The target was the DUF2188 domain-containing protein from Paracoccus, and the binder was a 94-residue minibinder.

Target sequence: MADKDRELIIEVCASGTEPAEWLVSGPKYEGEEITGGDVIRSTREAAIDEARHRATWVKKQPVRIEVAAGDGHDAEEWVEDTASS

Starting binder sequence: SMIVDALAASILEMLSKGVAPKFVVKLGFHYFERATAGEKSKKARLRIFKRTVRKVLKEAKSPERLEEFKKHLLKYAKYNSPDLAKVVEEVLSQ

The two are predicted to dock like this:
Amino acid sequence: MADKDRELIIEVCASGTEPAEWLVSGPKYEGEEITGGDVIRSTREAAIDEARHRATWVKKQPVRIEVAAGDGHDAEEWVEDTASS
Amino acid sequence: SMIVDALAASILEMLSKGVAPKFVVKLGFHYFERATAGEKSKKARLRIFKRTVRKVLKEAKSPERLEEFKKHLLKYAKYNSPDLAKVVEEVLSQ
């Protein structure tokens, strides 16, 4: 059973609309649906930059950035990043 | 109204394209806030919200995705505003 070493996740998700917008949420534990503090960026790159910035908020705990596209294809390819300094 | 139709269409498009319902709700609230930023009447804003939710519930094609959308919509509304939560509860009870 996982203890307090549980990994936090920062999620980036494309809207699937035209033009696409990119939602950034977290950090949170996987499976939590905490709201508030979410932001939207106009490009994938800007959203990933925001996710990396948020990763620096977390101290002494593992953090992963997950990027999912909304068009279905990329939803089957998990992008797993660990926060690195 | 044109605002209601545009908001509902965006939400329905995201649902149809497989965007996870939790993100559809969050993006939908963002679009609602953006579309109604110039509306000063609280009553008018709530009416736009209510009509948008009703249209999405009526026109969504997937019962499974719609049920997840309802769950996340209620949760997000409760966190953000008692007035929005009341509207969601009212619409979902129908």

Every structure, contact and ranking described here was computed by a prediction model; none was measured in a laboratory.

The first candidate carried arginine in place of Tyr31, on helix 2 of the binder. It came out ahead of the starting design in the prediction and became the baseline. The starting design had given no dependable pose, so the role of Tyr31 there could not be read. In the new model, Arg31 hydrogen-bonded to target Thr17 and formed a salt bridge with target Glu21. A positive side chain beside an acidic one is a plausible reason for the gain, though without an earlier pose the comparison is incomplete.

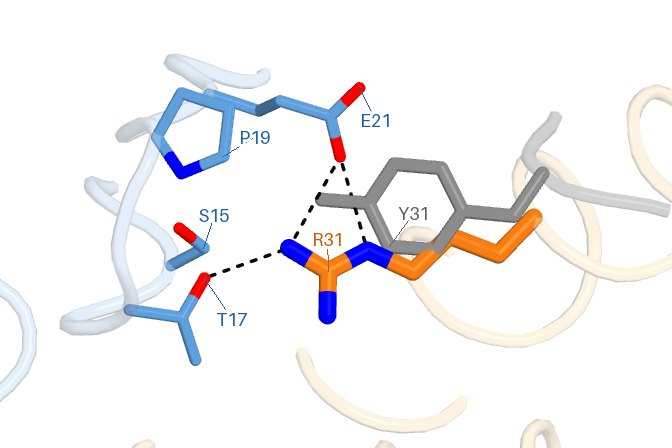
Close-up of arginine in place of binder Tyr31, with the old side chain in gray, the new one in orange and target residues Ser15, Thr17, Pro19 and Glu21 in blue. Here and below, any dashes link polar atoms that lie close in one sampled model; a bond that most other predictions lack is treated as absent in the text.

The second candidate had phenylalanine in place of Leu27, one helical turn before residue 31 on the same helix. In the prediction it came out ahead, and the substitution was carried forward. Leu27 had rested against target Ser15 and Leu23. Phe27 kept both neighbors and added Cys13, Ala14, Glu21, Trp22 and Ile40. The larger aromatic ring probably helped by covering more of this largely nonpolar patch.

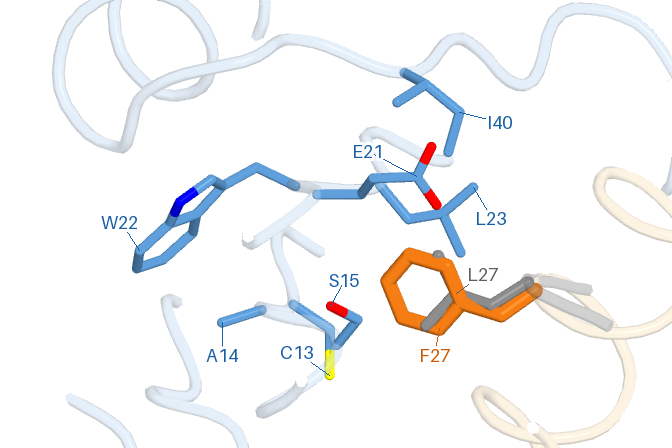
Close-up of phenylalanine in place of binder Leu27, shown with target residues Cys13, Ala14, Ser15, Glu21, Trp22, Leu23 and Ile40.

The same position was then given threonine in place of Phe27. This candidate came out far behind the baseline in the prediction, and Phe27 was kept. The phenylalanine had touched seven target residues, from Cys13 to Ile40; with threonine, the model no longer settled on a reliable pose, so no new contacts could be described. Threonine is smaller and more polar, and it likely could not fill the space the ring had occupied.

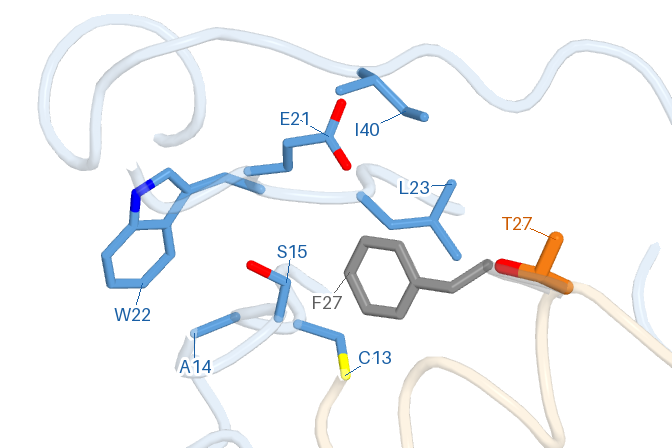
Close-up of threonine in place of binder Phe27, shown with target residues Cys13, Ala14, Ser15, Glu21, Trp22, Leu23 and Ile40.

Near the end of helix 1, the next candidate placed arginine in place of Lys17. It came out level with the baseline in the prediction, and the baseline was left unchanged. Lys17 had lain against target Gly16 and hydrogen-bonded to its backbone, and Arg17 did both as well. The backbone of binder Gly18 also gained a hydrogen bond with the backbone of target Gly72, without a visible benefit. Both side chains are long and positively charged, which fits the even result.

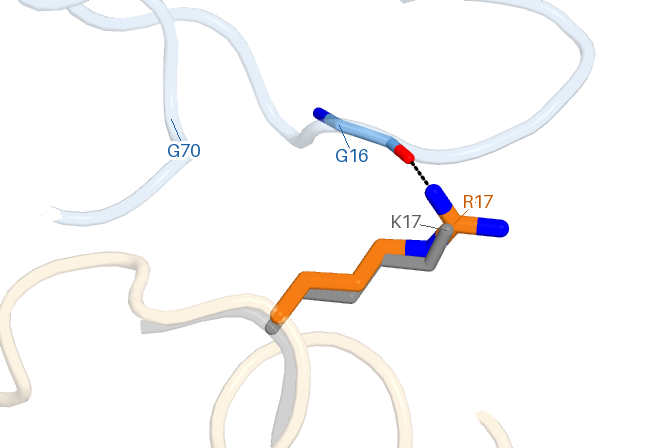
Close-up of arginine in place of binder Lys17, shown with target residues Gly16 and Gly70.

Isoleucine in place of Phe23, at the start of helix 2, came out behind the baseline in the prediction, so Phe23 stayed. The phenylalanine had sat against target Glu11 and Cys13; isoleucine kept Cys13, lost Glu11 and reached target Gly70. Elsewhere the picture was mixed. Binder Lys26 gained a salt bridge with target Glu11, binder Tyr76 a hydrogen bond to target Glu33, and the backbone of binder Ala20 one with the backbone of target Gly70. Against that, binder Lys17 lost its hydrogen bond to the backbone of target Gly16, Arg31 its hydrogen bond to target Thr17, and Arg34 its salt bridge with target Glu21. The smaller, non-aromatic side chain may have anchored this end of the helix less well.

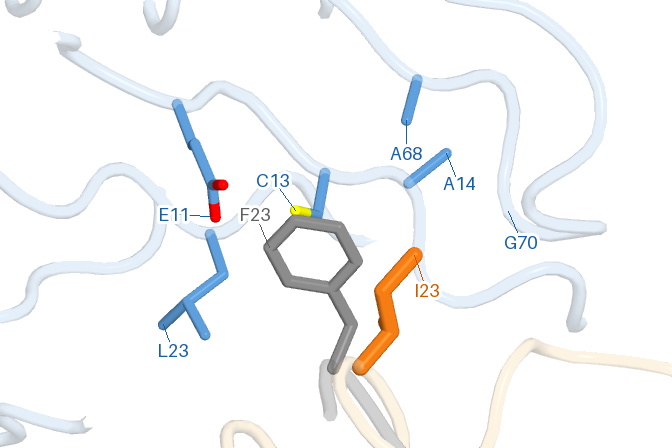
Close-up of isoleucine in place of binder Phe23, shown with target residues Glu11, Cys13, Ala14, Leu23, Ala68 and Gly70.

Two substitutions were then made together: phenylalanine in place of Val19, in the loop between helices 1 and 2, and tyrosine in place of Arg31. The pair came out far behind in the prediction and was not carried forward. Val19 had touched target Gly70, while Arg31 had hydrogen-bonded to target Ser15 and Thr17 and paired with target Glu21. No trustworthy pose remained with both changes in place, so this candidate alone could not show which one did the damage.

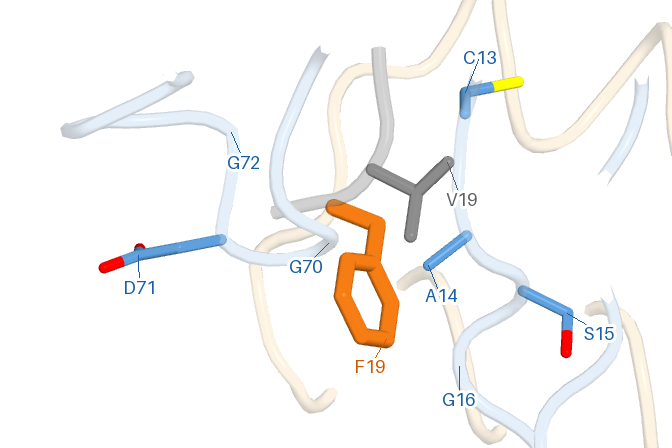
Close-up of phenylalanine in place of binder Val19, shown with target residues Cys13, Ala14, Ser15, Gly16, Gly70, Asp71 and Gly72.

Next came glutamate in place of Arg31. This candidate probably came out behind the baseline in the prediction, though the margin left some doubt, and Arg31 was retained. Its hydrogen bonds to target Ser15 and Thr17 and its salt bridge with target Glu21 were gone, and Glu31 now sat near Glu21 with the same negative charge. Repulsion there is a likely cause. Binder Lys75 gained a salt bridge with target Glu33 and binder Tyr79 a contact with target Ile34, while Val19 let go of target Gly70.

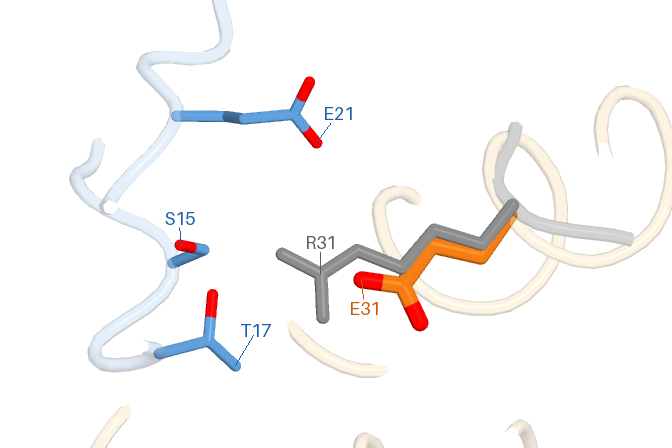
Close-up of glutamate in place of binder Arg31, shown with target residues Ser15, Thr17 and Glu21.

Phenylalanine in place of Val19 was also modelled by itself, with Arg31 intact. It came out far behind the baseline in the prediction, and Val19 was kept. The substitution was therefore enough to cause a large loss on its own. Phe19 still touched target Gly70 and added target Ser15, so the contact list does not explain the drop; the extra bulk may simply have been hard to fit in this loop.

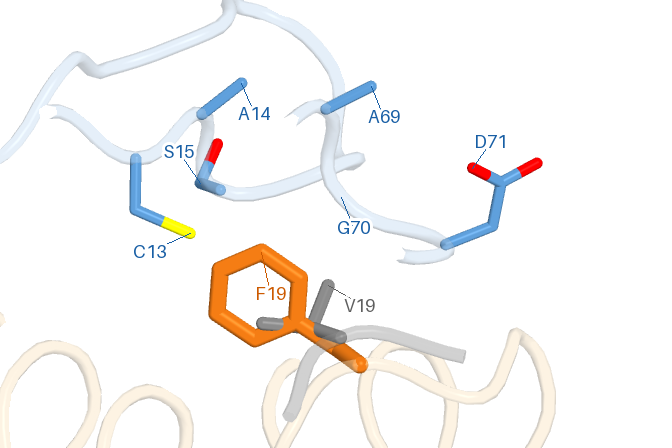
Close-up of phenylalanine in place of binder Val19, shown with target residues Cys13, Ala14, Ser15, Ala69, Gly70 and Asp71.

Another paired candidate had leucine in place of His30 and tyrosine in place of Arg31, neighbors on helix 2. In the prediction it came out far ahead, and both changes entered the baseline. His30 had touched only target Ile40, whereas Leu30 also reached target Asp38 and Val39. Tyr31 gave up the salt bridge with target Glu21 but hydrogen-bonded to that residue and lay against it and Ile40. Binder Lys26 gained contact with target Ser25 and Tyr79 with target Ile34, while Val19 lost target Gly70. Greater nonpolar contact around Ile40 may account for the gain, but the two substitutions were not separated here.

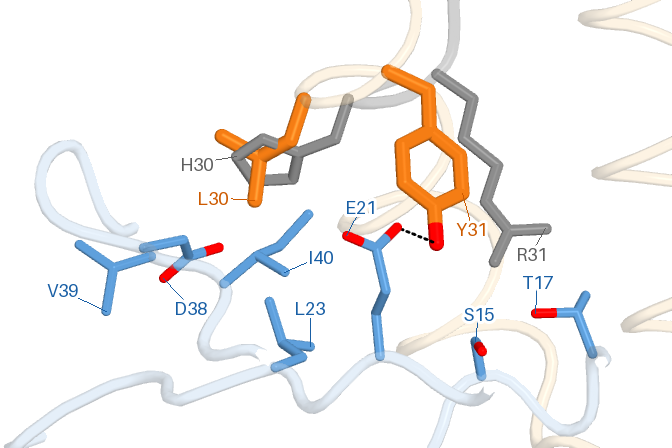
Close-up of tyrosine in place of binder Arg31 and leucine in place of binder His30, shown with target residues Ser15, Thr17, Glu21, Leu23, Asp38, Val39 and Ile40.

Glutamate in place of Ala20, in the loop before helix 2, came out about even with the baseline in the prediction, and Ala20 was retained. Neither side chain kept any steady contact with the target. That suits a position where even a change from small and neutral to charged matters little.

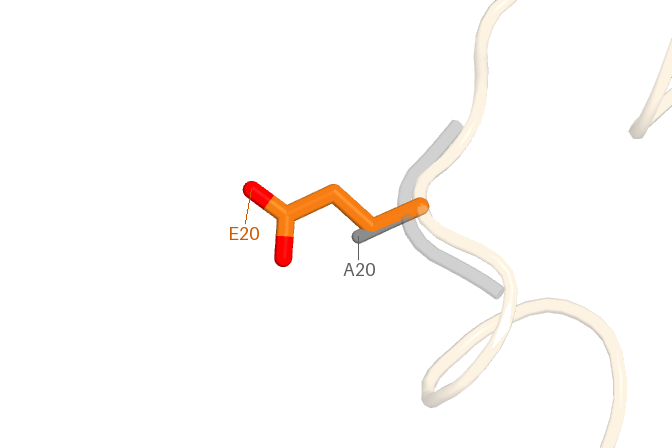
Close-up of glutamate in place of binder Ala20, with no target residue close enough to be drawn.

A single substitution followed at position 30, with asparagine in place of Leu30. The candidate came out far behind in the prediction, and the leucine stayed. Leu30 had lain against target Asp38, Val39 and Ile40; Asn30 kept only Ile40. A polar side chain was probably a poor replacement beside valine and isoleucine.

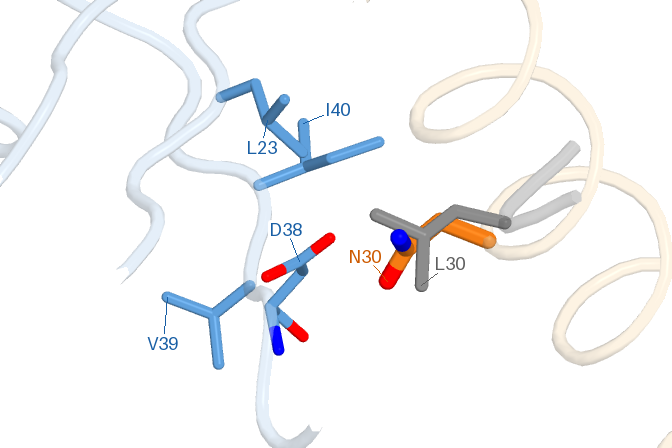
Close-up of asparagine in place of binder Leu30, shown with target residues Leu23, Asp38, Val39 and Ile40.

On helix 5, away from the target, lysine was put in place of Leu84. This candidate came out ahead of the baseline in the prediction and replaced it. Neither residue had a steady target contact. Changes appeared elsewhere: binder Lys26 gained hydrogen bonds to target Thr35 and to the backbone of target Glu33 and was no longer crowded by target Lys28, and binder Lys75 gained a salt bridge with Glu33. How position 84 could have brought these about is not evident from the contacts.

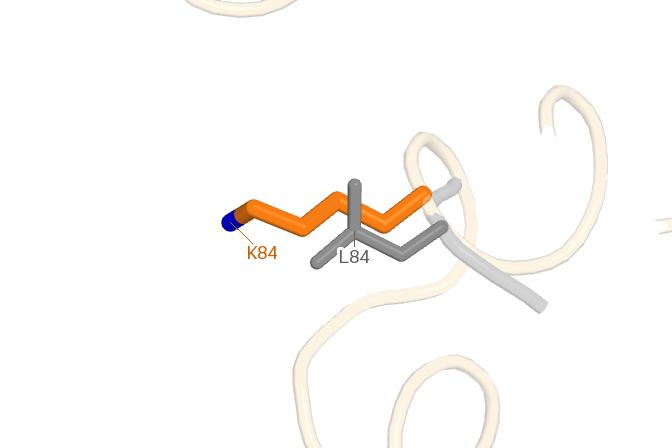
Close-up of lysine in place of binder Leu84, with no target residue close enough to be drawn.

Leucine in place of Phe27 was tested next. It came out far behind in the prediction, leaving the baseline as it was. Leu27 held on to target Ser15, Leu23 and Ile40 but lost Cys13, Ala14, Glu21 and Trp22. Binder Lys26 also lost its hydrogen bonds to target Thr35 and the Glu33 backbone, and binder His72 its hydrogen bond to Glu33, while Val19 regained target Gly70. Leucine is nonpolar too, so the smaller size and missing ring are the likelier problem.

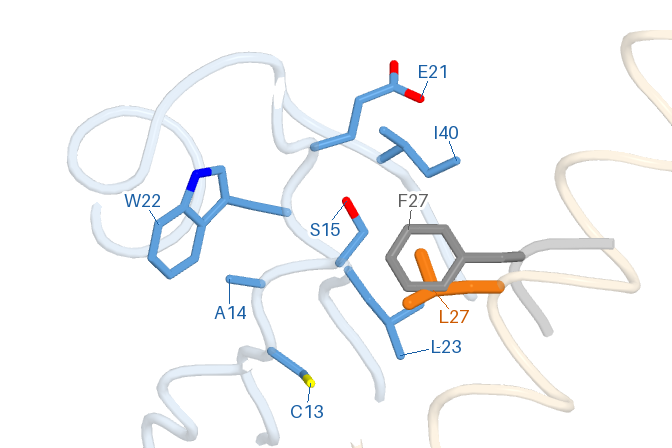
Close-up of leucine in place of binder Phe27, shown with target residues Cys13, Ala14, Ser15, Glu21, Trp22, Leu23 and Ile40.

On helix 1, a candidate had phenylalanine in place of Met14. In the prediction it came out far behind, and Met14 was kept. The methionine had touched target Ser15; Phe14 touched Ser15 and Thr17. Binder Tyr79 gained a hydrogen bond to the backbone of target Gly36, and Lys26 lost its hydrogen bond to target Thr35. These modest shifts do not account for so large a drop.

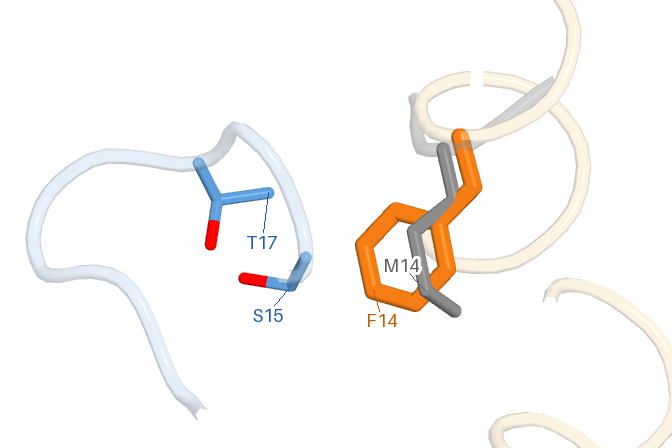
Close-up of phenylalanine in place of binder Met14, shown with target residues Ser15 and Thr17.

Isoleucine in place of Phe27 was combined with alanine in place of Arg34, farther along helix 2. This candidate came out far behind the baseline in the prediction, and neither change was adopted. Phe27 had covered its seven-residue patch, and Arg34 had formed a salt bridge with target Glu21. The model gave no dependable pose for the pair. Losing both the ring and the positive charge could have contributed, but their shares cannot be separated.

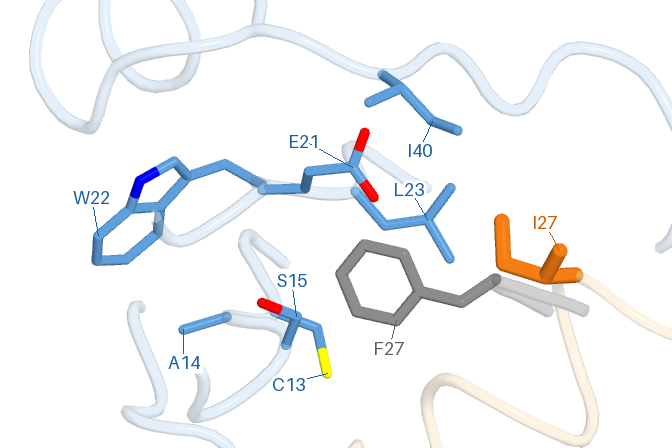
Close-up of isoleucine in place of binder Phe27, shown with target residues Cys13, Ala14, Ser15, Glu21, Trp22, Leu23 and Ile40.

The last candidate had lysine in place of Phe23. It came out behind the baseline in the prediction, and Phe23 stayed. The phenylalanine had rested against target Glu11, Cys13 and Leu23. Lys23 formed a salt bridge with Glu11 and kept Cys13, but lost Leu23 and sat near target Lys28, as did binder Lys26. Binder Lys22 meanwhile lost its own salt bridge with Glu11. The new charge pairing apparently did not make up for the lost aromatic side chain.

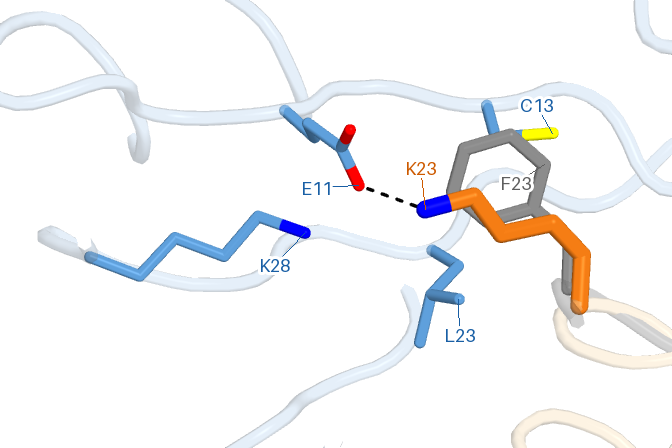
Close-up of lysine in place of binder Phe23, shown with target residues Glu11, Cys13, Leu23 and Lys28.

The overall best design was therefore the baseline that had gained Lys84. It differed from the starting binder by Phe27, Leu30 and Lys84, with Tyr31 back as at the start, and it came out far ahead of that binder in the prediction, with a confident modelled interface.

Final binder sequence: SMIVDALAASILEMLSKGVAPKFVVKFGFLYFERATAGEKSKKARLRIFKRTVRKVLKEAKSPERLEEFKKHLLKYAKYNSPDKAKVVEEVLSQ

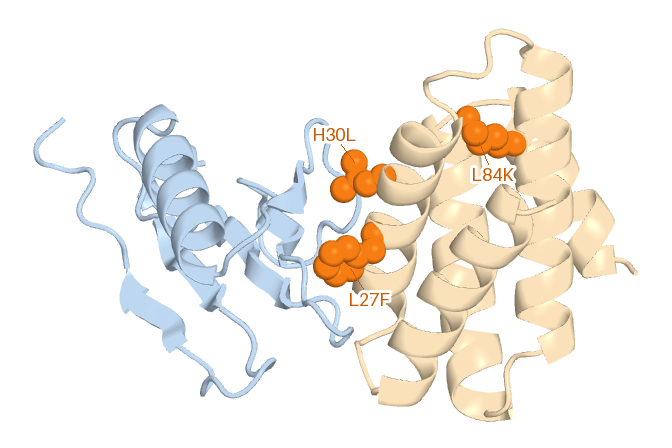
The whole final complex, with the target in pale blue, the binder in pale orange and the side chains that differ from the start as orange spheres.

Overall, the predictions favor a binder that lays helix 2 across the target's nonpolar patch. Position 27 carried the clearest demand: phenylalanine, with leucine and threonine both far behind. Position 23 also favored phenylalanine over isoleucine or lysine, and position 30 favored leucine over asparagine. At position 31, near target Glu21, arginine and tyrosine each appeared in successful designs, but tyrosine's share in its paired gain is unknown; glutamate there is probably best avoided. A positive residue at position 34 suits Glu21 as well, though it was never tested alone. Lys22 and Lys26 on helix 2, and His72, Lys75, Tyr76 and Tyr79 on helix 4, supplied charged, polar and aromatic contacts around target Glu11 and the loop from Glu33 to Thr35, but none of them was varied. The predictions advise against phenylalanine at positions 14 and 19, where more contact brought no benefit. Position 17 accepted either lysine or arginine, and position 20 tolerated glutamate. Lysine at position 84 was favored for reasons the contacts leave open.